Refining a minibinder against an HxlR family regulator

The target is a transcriptional regulator of the HxlR family from Micromonospora. Its sequence, which may be one domain of the protein, is: MHWMSPDLVAGACPLSRTLDIIGGKWNAMIIRELLGGPRRFSQIRAGVGPISAKTLTERLRTLRDYDILDRTTAGEHVSYALTRRGQSLRPVLLELWRWGLADQESWGEDADQPGR

The binding site spans helices, strands and loops, mixing arginines with nonpolar side chains. The starting design is a helical minibinder of 94 residues: SELEEIEAEIFRLQDRIAELKAEAERSGRNIGYPLDILDDLLGAVIVDGDESIAELLERFRERHKARMGEELQEVYEETKELIERYQRALREQQ

This is the structural model for those sequences.
């Protein structure tokens, strides 16, 4: 029995709703880059790592459609910044980071994990 | 679709801009900042579709016209052409 079963919530599962926004490696990483303030497209790309322009553009469009980030303009510069809704994801990302760190300490040092 | 075809061309130019930035950095050419601006405008036209992008592109031209070398001028012209095609296609869709 799933204690987080969709049958326990009206409509769509809240976890599924969250994953629609931050699911996949790139979306969460992009939001992480923006937690520190507005960033230009080129700065986000550099900070996220080996992401193609196509993928970054598609993810920015998706995140904008979800009202997680917005475009800002100053002079000739175009940047992206988190909306208030986007900023509200900070504690969620911090918990994901914390879990990942704890997992790494417990099972990530499975350099000792039997090879496969 | 016409928009998807233009988007693909925009993505290819953005990849080329990234290559040019790396080349300029290695050779000491100081064109990384204006290349970043063009890259930002290319992404923004797709993400937002906002017609203010054309105005920002004109501000770029005015600010940088006296100091554009051949390399930056070529990227600017390609950027301008793609943005104009994209915005025209958007208007025709509406």
């Amino acid at each position: 029995m799933h204690w987080m079963s969709p049958d326990l919530v009206a409509g769509a599962c809240p976890l599924s709703r969250t994953l629609d926004i931050i699911g996949g490696k790139w979306n969460a990483m992009i939001i992480r880059e923006l937690l520190g303030g507005p960033r230009r497209f080129s700065q986000i790309r550099a900070g996220v790592g080996p992401i193609s322009a196509k993928t970054l553009t598609e993810r920015l469009r998706t995140l904008r459609d979800y009202d997680i980030l917005d475009r800002t303009t100053a002079g000739e510069h175009v940047s992206y910044a988190l909306t208030r809704r986007g900023q509200s994801l900070r504690p969620v990302l911090l918990e994901l980071w914390r879990w990942g760190l704890a997992d790494q300490e417990s099972w990530g040092e499975d350099a000792d994990q039997p090879g496969r | 679709s016409e928009l998807e075809e233009i988007e693909a061309e925009i993505f290819r130019l953005q990849d080329r801009i990234a290559e040019l930035k790396a080349e300029a950095e290695r050779s000491g050419r100081n064109i990384g900042y204006p290349l970043d601006i063009l890259d930002d405008l290319l992404g923004a036209v797709i993400v937002d579709g906002d017609e203010s992008i054309a105005e920002l592109l004109e501000r770029f031209r005015e600010r940088h016209k006296a100091r554009m070398g051949e390399e930056l001028q070529e990227v600017y012209e390609e950027t301008k052409e793609l943005i104009e095609r994209y915005q025209r296609a958007l208007r025709e869709q509406q």

All structures and binding outcomes here are computed, not measured. Each round makes replacements in the current lead, the best binder so far.

Round 1 tries D40M in the binder's second helix, where Asp40 forms a salt bridge with target Arg40 and hydrogen bonds to the target backbone at Phe41 and Ser42. The predicted loss is large. No reliable complex emerges, probably because methionine offers neither the charge nor the oxygens for those interactions.

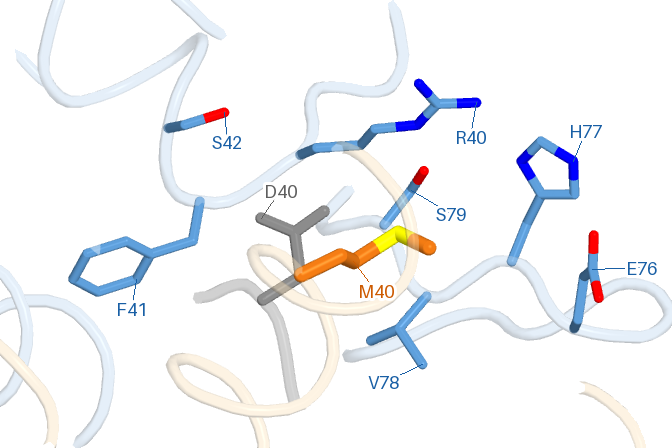
D40M near target Arg40, Phe41 and Ser42, with the old side chain gray, the new one orange and target residues blue. Each close-up shows one of several predicted models, with close polar atoms joined by dashes; the discussion ignores those that don't recur across predictions.

Round 2 makes D39N next door, where binder Asp39 rests against target Phe41. The replacement is predicted to be tolerated, and the lead stays. Asparagine keeps that contact, suggesting that charge matters little here.

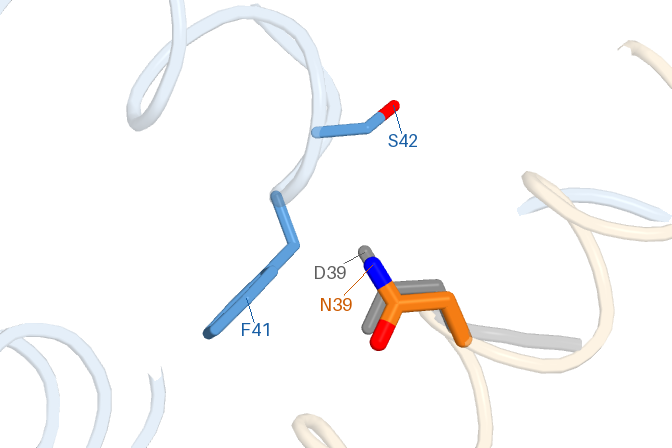
D39N beside target Phe41 and Ser42.

Round 3 combines F11R and D48L. The binder's Phe11, in its first helix, lies against target Lys54 and Thr57, while its loop residue Asp48 pairs with target Arg64. A far weaker binder is expected. Its placement becomes uncertain; arginine near target Lys54 could be repelled, but the two replacements cannot be separated.

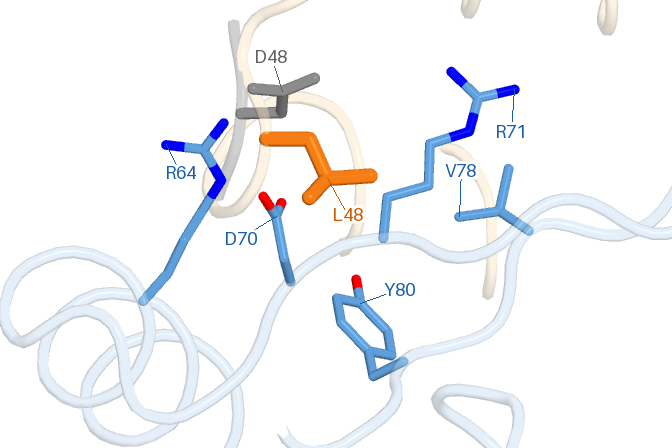
D48L with target Arg64, Asp70 and Arg71.

Round 4 tests L56N in the third helix, where binder Leu56 only grazes target Thr73, Gly75, Glu76 and Val78. Predicted binding is essentially unchanged. Asparagine hydrogen bonds to the target's Gly75 backbone and meets its Glu76, perhaps merely repaying the cost of shedding water. It is not kept.

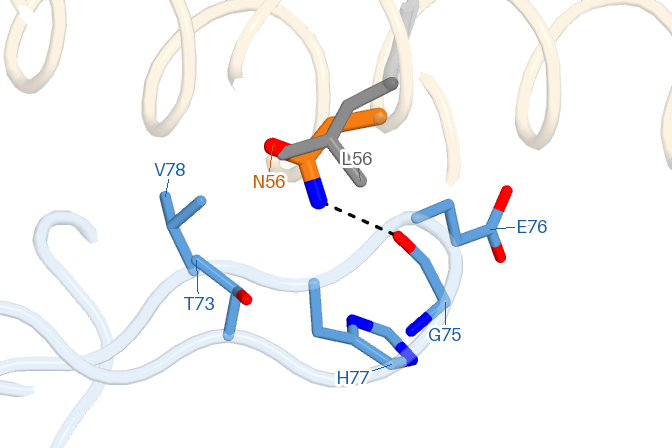
L56N near target Thr73, Gly75, Glu76 and Val78.

Round 5 introduces V47F at the end of the second helix, where binder Val47 contacts target Leu60, Arg64 and Tyr80. This is predicted to be advantageous and becomes the current lead. Phenylalanine keeps those partners, reaches target Leu69, Asp70 and Arg71, and hydrogen bonds through its backbone to target Arg64. The ring probably fills space that valine leaves empty.

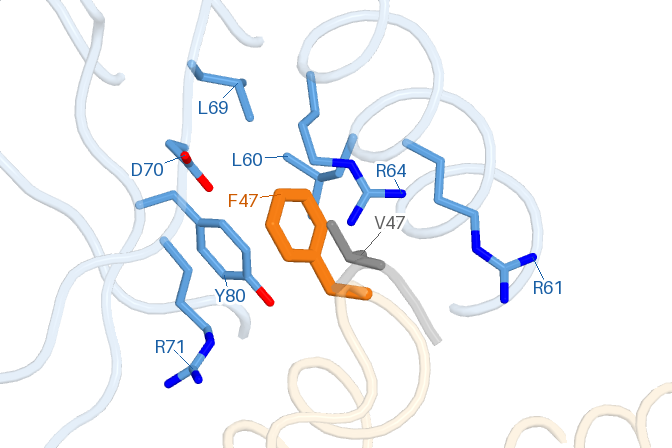
V47F among target Leu60, Arg64, Leu69, Arg71 and Tyr80.

Round 6 joins F11G, D40W and D48Q. In the current lead, binder Phe11 covers target Ala53, Lys54 and Thr57, binder Asp40 holds target Arg40 and Ser42, and binder Asp48 now pairs with target Arg71. The combination is predicted to be severely damaging. No dependable binding mode remains, plausibly because a ring and its packing disappear along with both acidic groups.

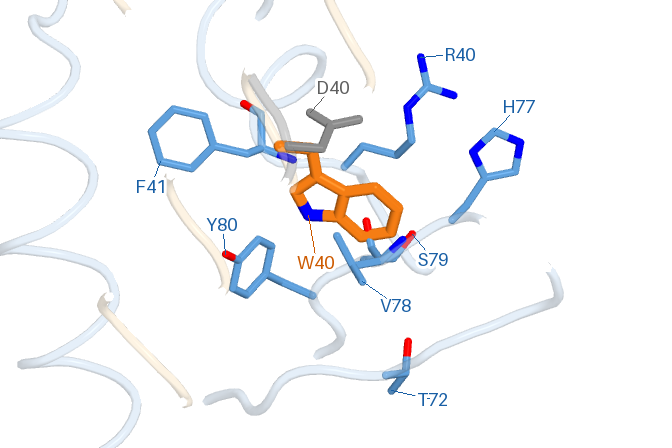
D40W laid onto the earlier design's pose, near target Arg40, Phe41 and Val78.

Round 7 applies F47L to the binder ring lying among target Leu60, Arg64, Leu69, Asp70, Arg71 and Tyr80. The result is a predicted loss, so phenylalanine stays. Leucine touches target Leu60, Arg61 and Tyr80 but misses the strand from Leu69 to Arg71. Like valine, it appears to lack the necessary reach.

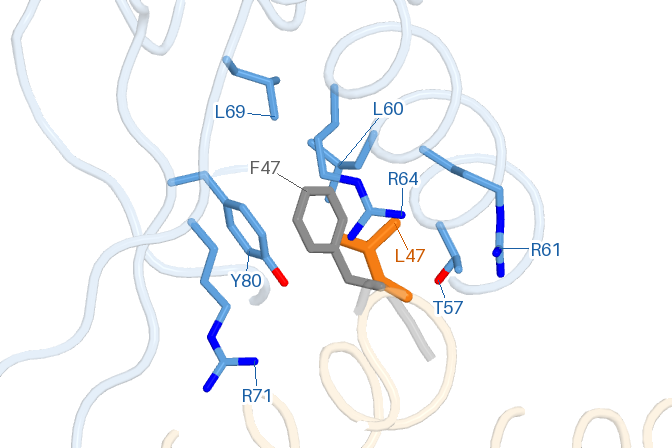
F47L among target Leu60, Arg61, Leu69 and Tyr80.

Round 8 makes S52N in the third helix, where binder Ser52 just brushes target Arg71. The prediction hardly moves, and the lead stands. Asparagine finds no lasting partner, consistent with a peripheral position.

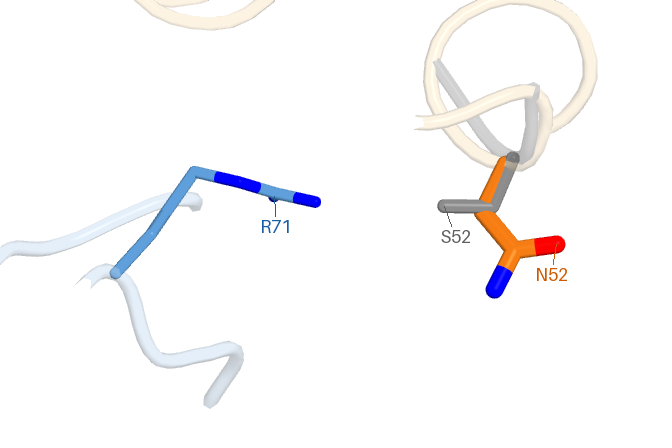
S52N beside target Arg71.

Round 9, D48E, lengthens the binder loop acid that pairs with target Arg71. It is predicted to be tolerated, but is not adopted. Glu48 hydrogen bonds to that arginine through its backbone and sits near the like charge of target Asp70. New contacts from neighboring binder residues to the arginine may offset the lost salt bridge.

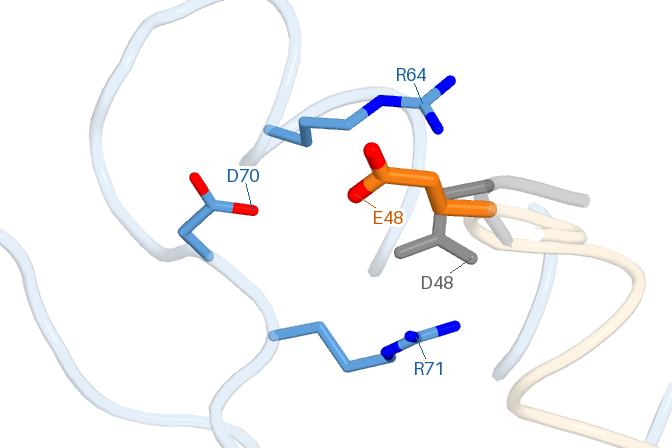
D48E near target Arg64, Asp70 and Arg71.

Round 10 brings together F11R, I37L and A44S. Binder Phe11 lies on target Ala53, Lys54 and Thr57, while the second helix's Ile37 and Ala44 touch target His77 and Val78, respectively. A large predicted loss follows, with no convincing docked arrangement. Removing Phe11 is a suspect shared with rounds 3 and 6, though none of these rounds isolates it.

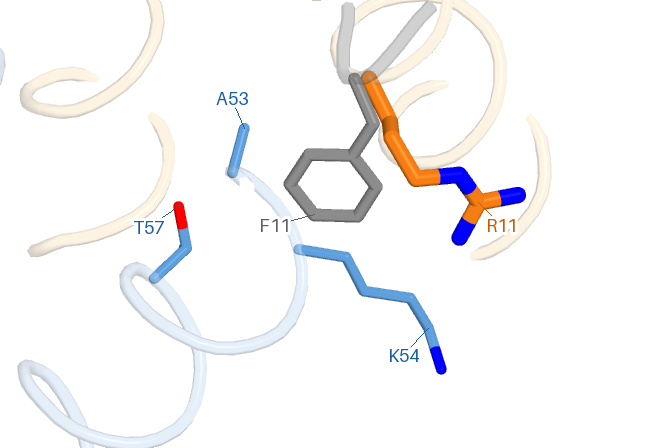
F11R with target Ala53, Lys54 and Thr57.

Round 11 pairs D15E with Y33E. Binder Asp15, in the first helix, forms a salt bridge with target Arg45, and binder Tyr33, in the second, touches and hydrogen bonds to target His77. This variant is expected to be a stronger binder, and both replacements carry forward. Glu15 keeps the bridge and adds a hydrogen bond to the target's Ala53 backbone, while Glu33 pairs with target Arg40. Longer reach, the added charge pair or both could be responsible.

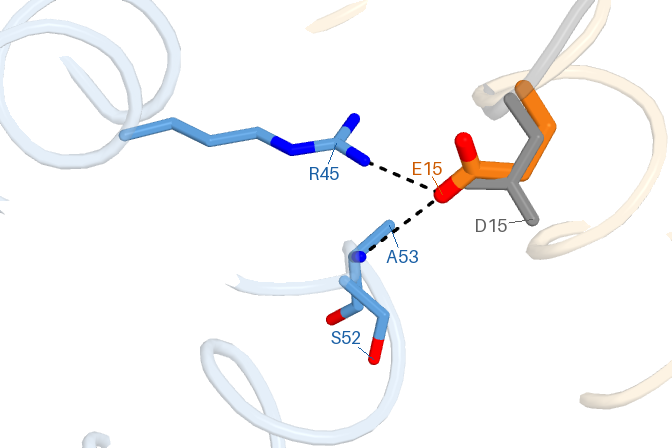
D15E near target Arg45, Ser52 and Ala53.

Round 12 tries D48G, L72I and Q87N. Binder Asp48 pairs with target Arg71, whereas Leu72 and Gln87, in the binder's fourth helix, have no persistent target contact. The set is predicted to be neutral and is left behind. The fourth-helix positions stay unengaged, and glycine's backbone hydrogen bonds to target Arg71, suggesting that the loop's acidic side chain is dispensable.

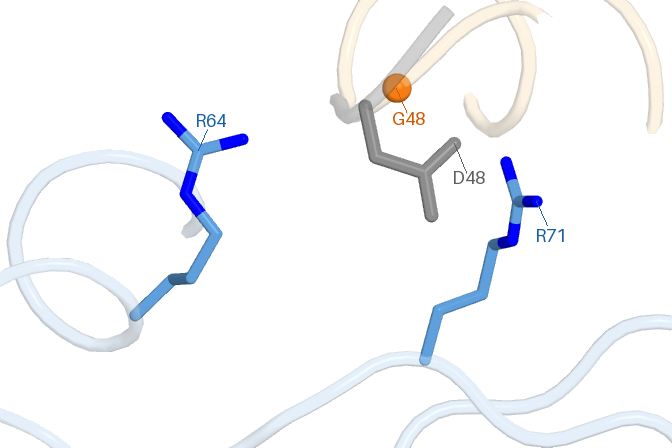
D48G beside target Arg64 and Arg71.

Round 13 combines D39N, A44M and R59K. Binder Asp39 touches target Phe41, binder Ala44 touches target Val78, and Arg59, in the binder's third helix, has no regular target partner. A predicted gain makes this the current lead, with all three retained. Met44 spreads across target Arg71, Val78, Ser79 and Tyr80, Asn39 keeps its contact, and Lys59 remains unengaged. Methionine's broader packing is a plausible explanation, since D39N alone changes little in round 2, but it is not tested separately.

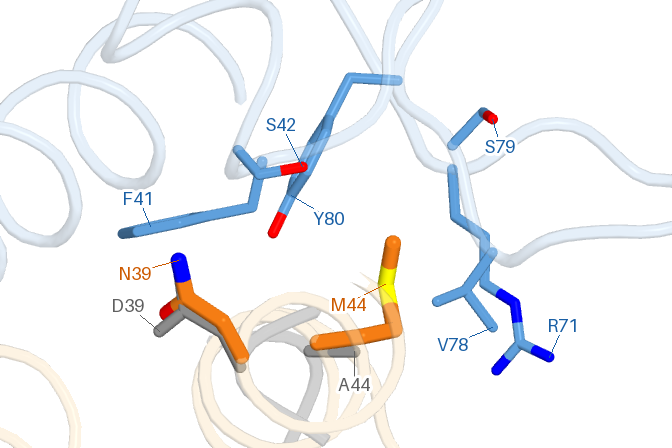
A44M and D39N with target Phe41, Arg71, Val78, Ser79 and Tyr80.

Round 14 places L41Y in the second helix, where binder Leu41 leans on target Val78. It is predicted to be highly damaging. Tyrosine keeps that contact, touches target Glu76 and hydrogen bonds to its backbone, but binder Met44 loses target Ser79 and Tyr80. The bulkier ring may gain its contacts at the expense of more valuable packing nearby.

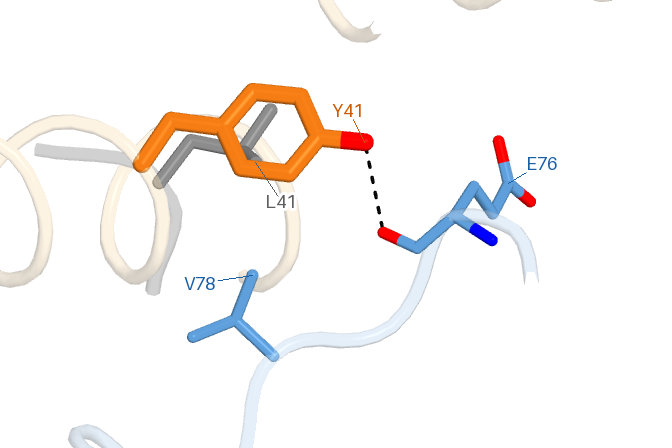
L41Y beside target Glu76 and Val78.

Round 15 tests E15Y, replacing the binder glutamate that links target Arg45 and the target's Ala53 backbone. Much weaker binding is expected. The binder no longer settles into a clear position, probably because a bulky, neutral ring cannot supply the charge pairing that both aspartate and glutamate provide.

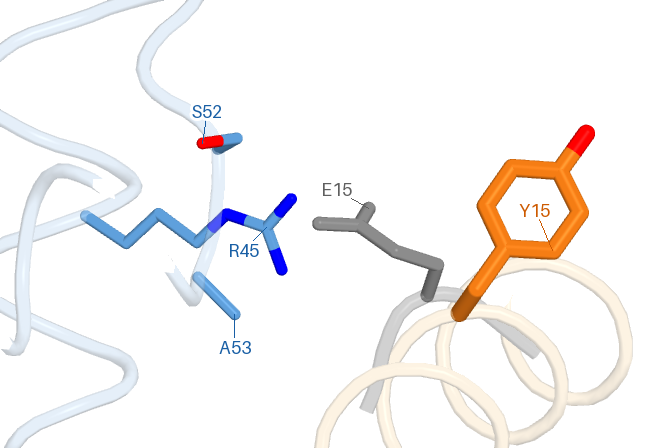
E15Y near target Arg45, Ser52 and Ala53.

Round 16 makes Q14E in the first helix, where binder Gln14 sits against target Phe41 and Ala53. Here the predicted loss is steep. Glutamate touches the same residues, although binder Glu33 loses its bridge to target Arg40 and contacts shift around the binder's loop. The local contacts do not explain the result; burying a charge against nonpolar groups is one possible cost.

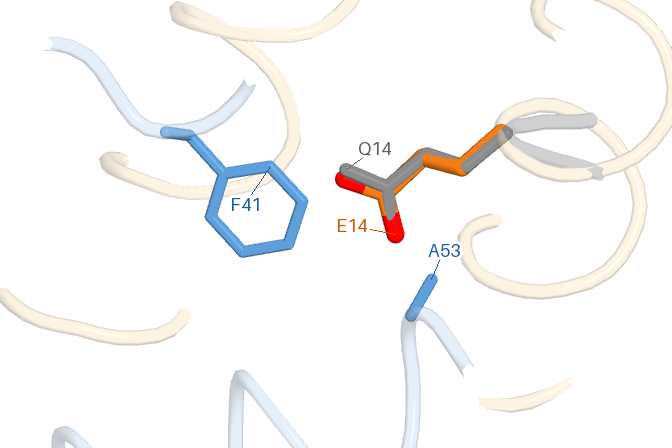
Q14E with target Phe41 and Ala53.

Round 17 groups E7Q, E15H and I53D. In the binder's first helix, Glu7 pairs with target Arg61 and Glu15 with target Arg45; in its third, Ile53 skims target Arg71 and Val78. Together they are predicted to be very damaging. Gln7 hydrogen bonds to target Arg61 and Asp53 gains a bridge to target Arg71, but His15 has no stable partner. This fits a need for an acid at position 15, though the other replacements may contribute.

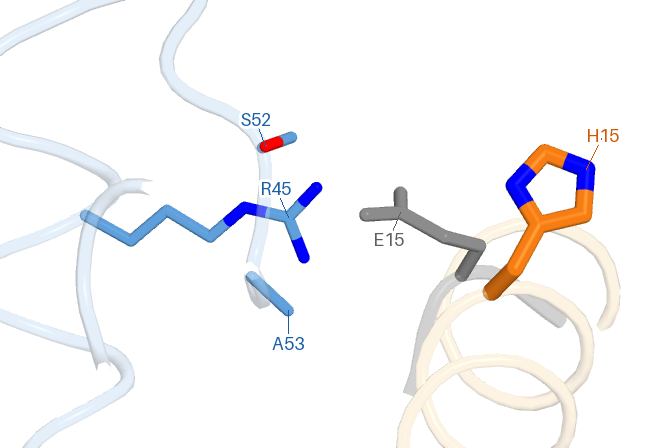
E15H near target Arg45, Ser52 and Ala53.

Round 18 tries D36N in the second helix, where binder Asp36 meets target Ser42. A weaker binder is expected. Asparagine keeps the same contact, so the cause is unclear, though the acid may benefit from longer-range attraction to target Arg40.

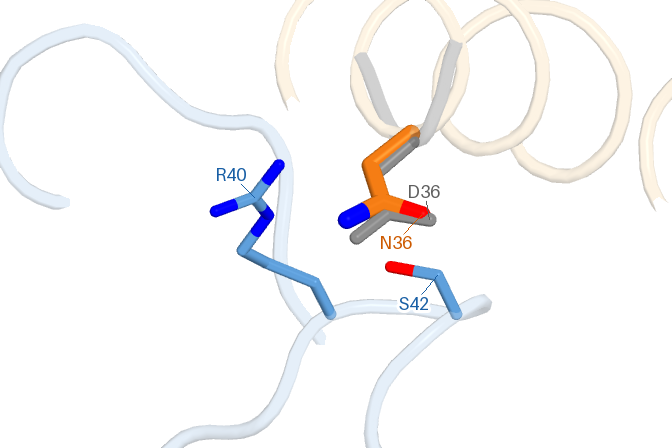
D36N beside target Arg40 and Ser42.

Round 19 applies F11V alone to the binder ring covering target Ala53, Lys54 and Thr57. The outcome is a large predicted loss. No trustworthy complex forms in the prediction, suggesting that a small, branched side chain cannot replace the ring's broad surface.

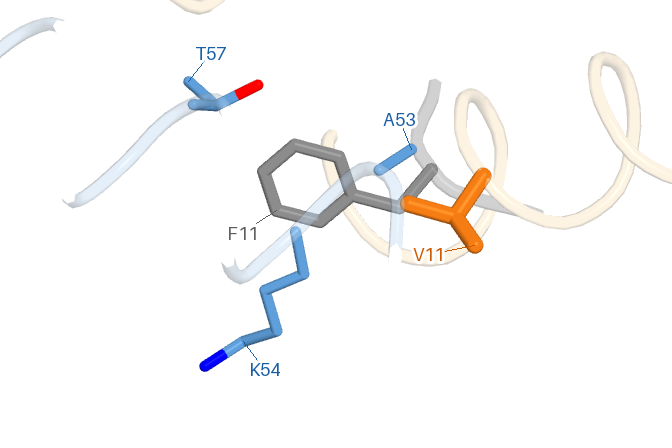
F11V with target Ala53, Lys54 and Thr57.

The best design overall is the lead from round 13, carrying D15E, Y33E, D39N, A44M, V47F and R59K. Its interface is confidently modelled, and it is expected to be a far stronger binder than the starting design. Its sequence is: SELEEIEAEIFRLQERIAELKAEAERSGRNIGEPLDILNDLLGMVIFDGDESIAELLEKFRERHKARMGEELQEVYEETKELIERYQRALREQQ

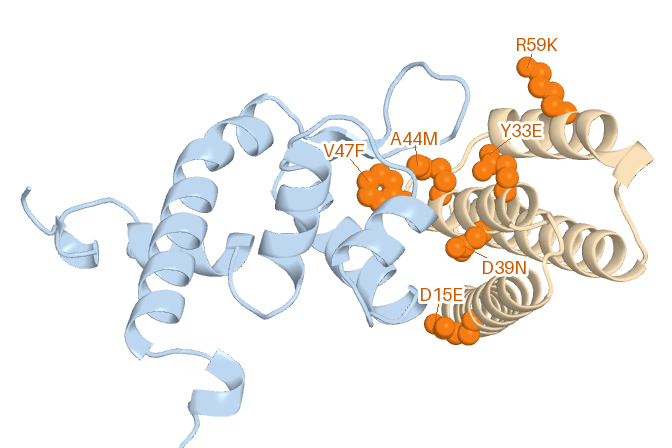
The final complex, with the target pale blue, the binder pale orange and side chains that differ from the start as orange spheres.

For this target, the predictions favor broad nonpolar side chains supported by well-placed acids on the binder's first two helices. Phenylalanine suits position 11, against target Ala53, Lys54 and Thr57, and position 47, among target Leu60, Leu69 and Tyr80. Aspartate suits position 40, engaging target Arg40 and Ser42, and an acid suits position 15, facing target Arg45. Aspartate is also preferred to asparagine at 36. Binder Glu15, Glu33 and Met44 belong to favorable combinations, although their individual gains are unresolved.

The predictions argue against shrinking either phenylalanine, removing the acids at binder positions 15, 36 and 40, turning Gln14 into an acid or enlarging Leu41 to tyrosine. Binder positions 39, 48, 52 and 56 allow some variation. Even on this arginine-rich surface, negative charge is favored only in particular places, and extra bulk only where it appears to leave neighboring packing intact.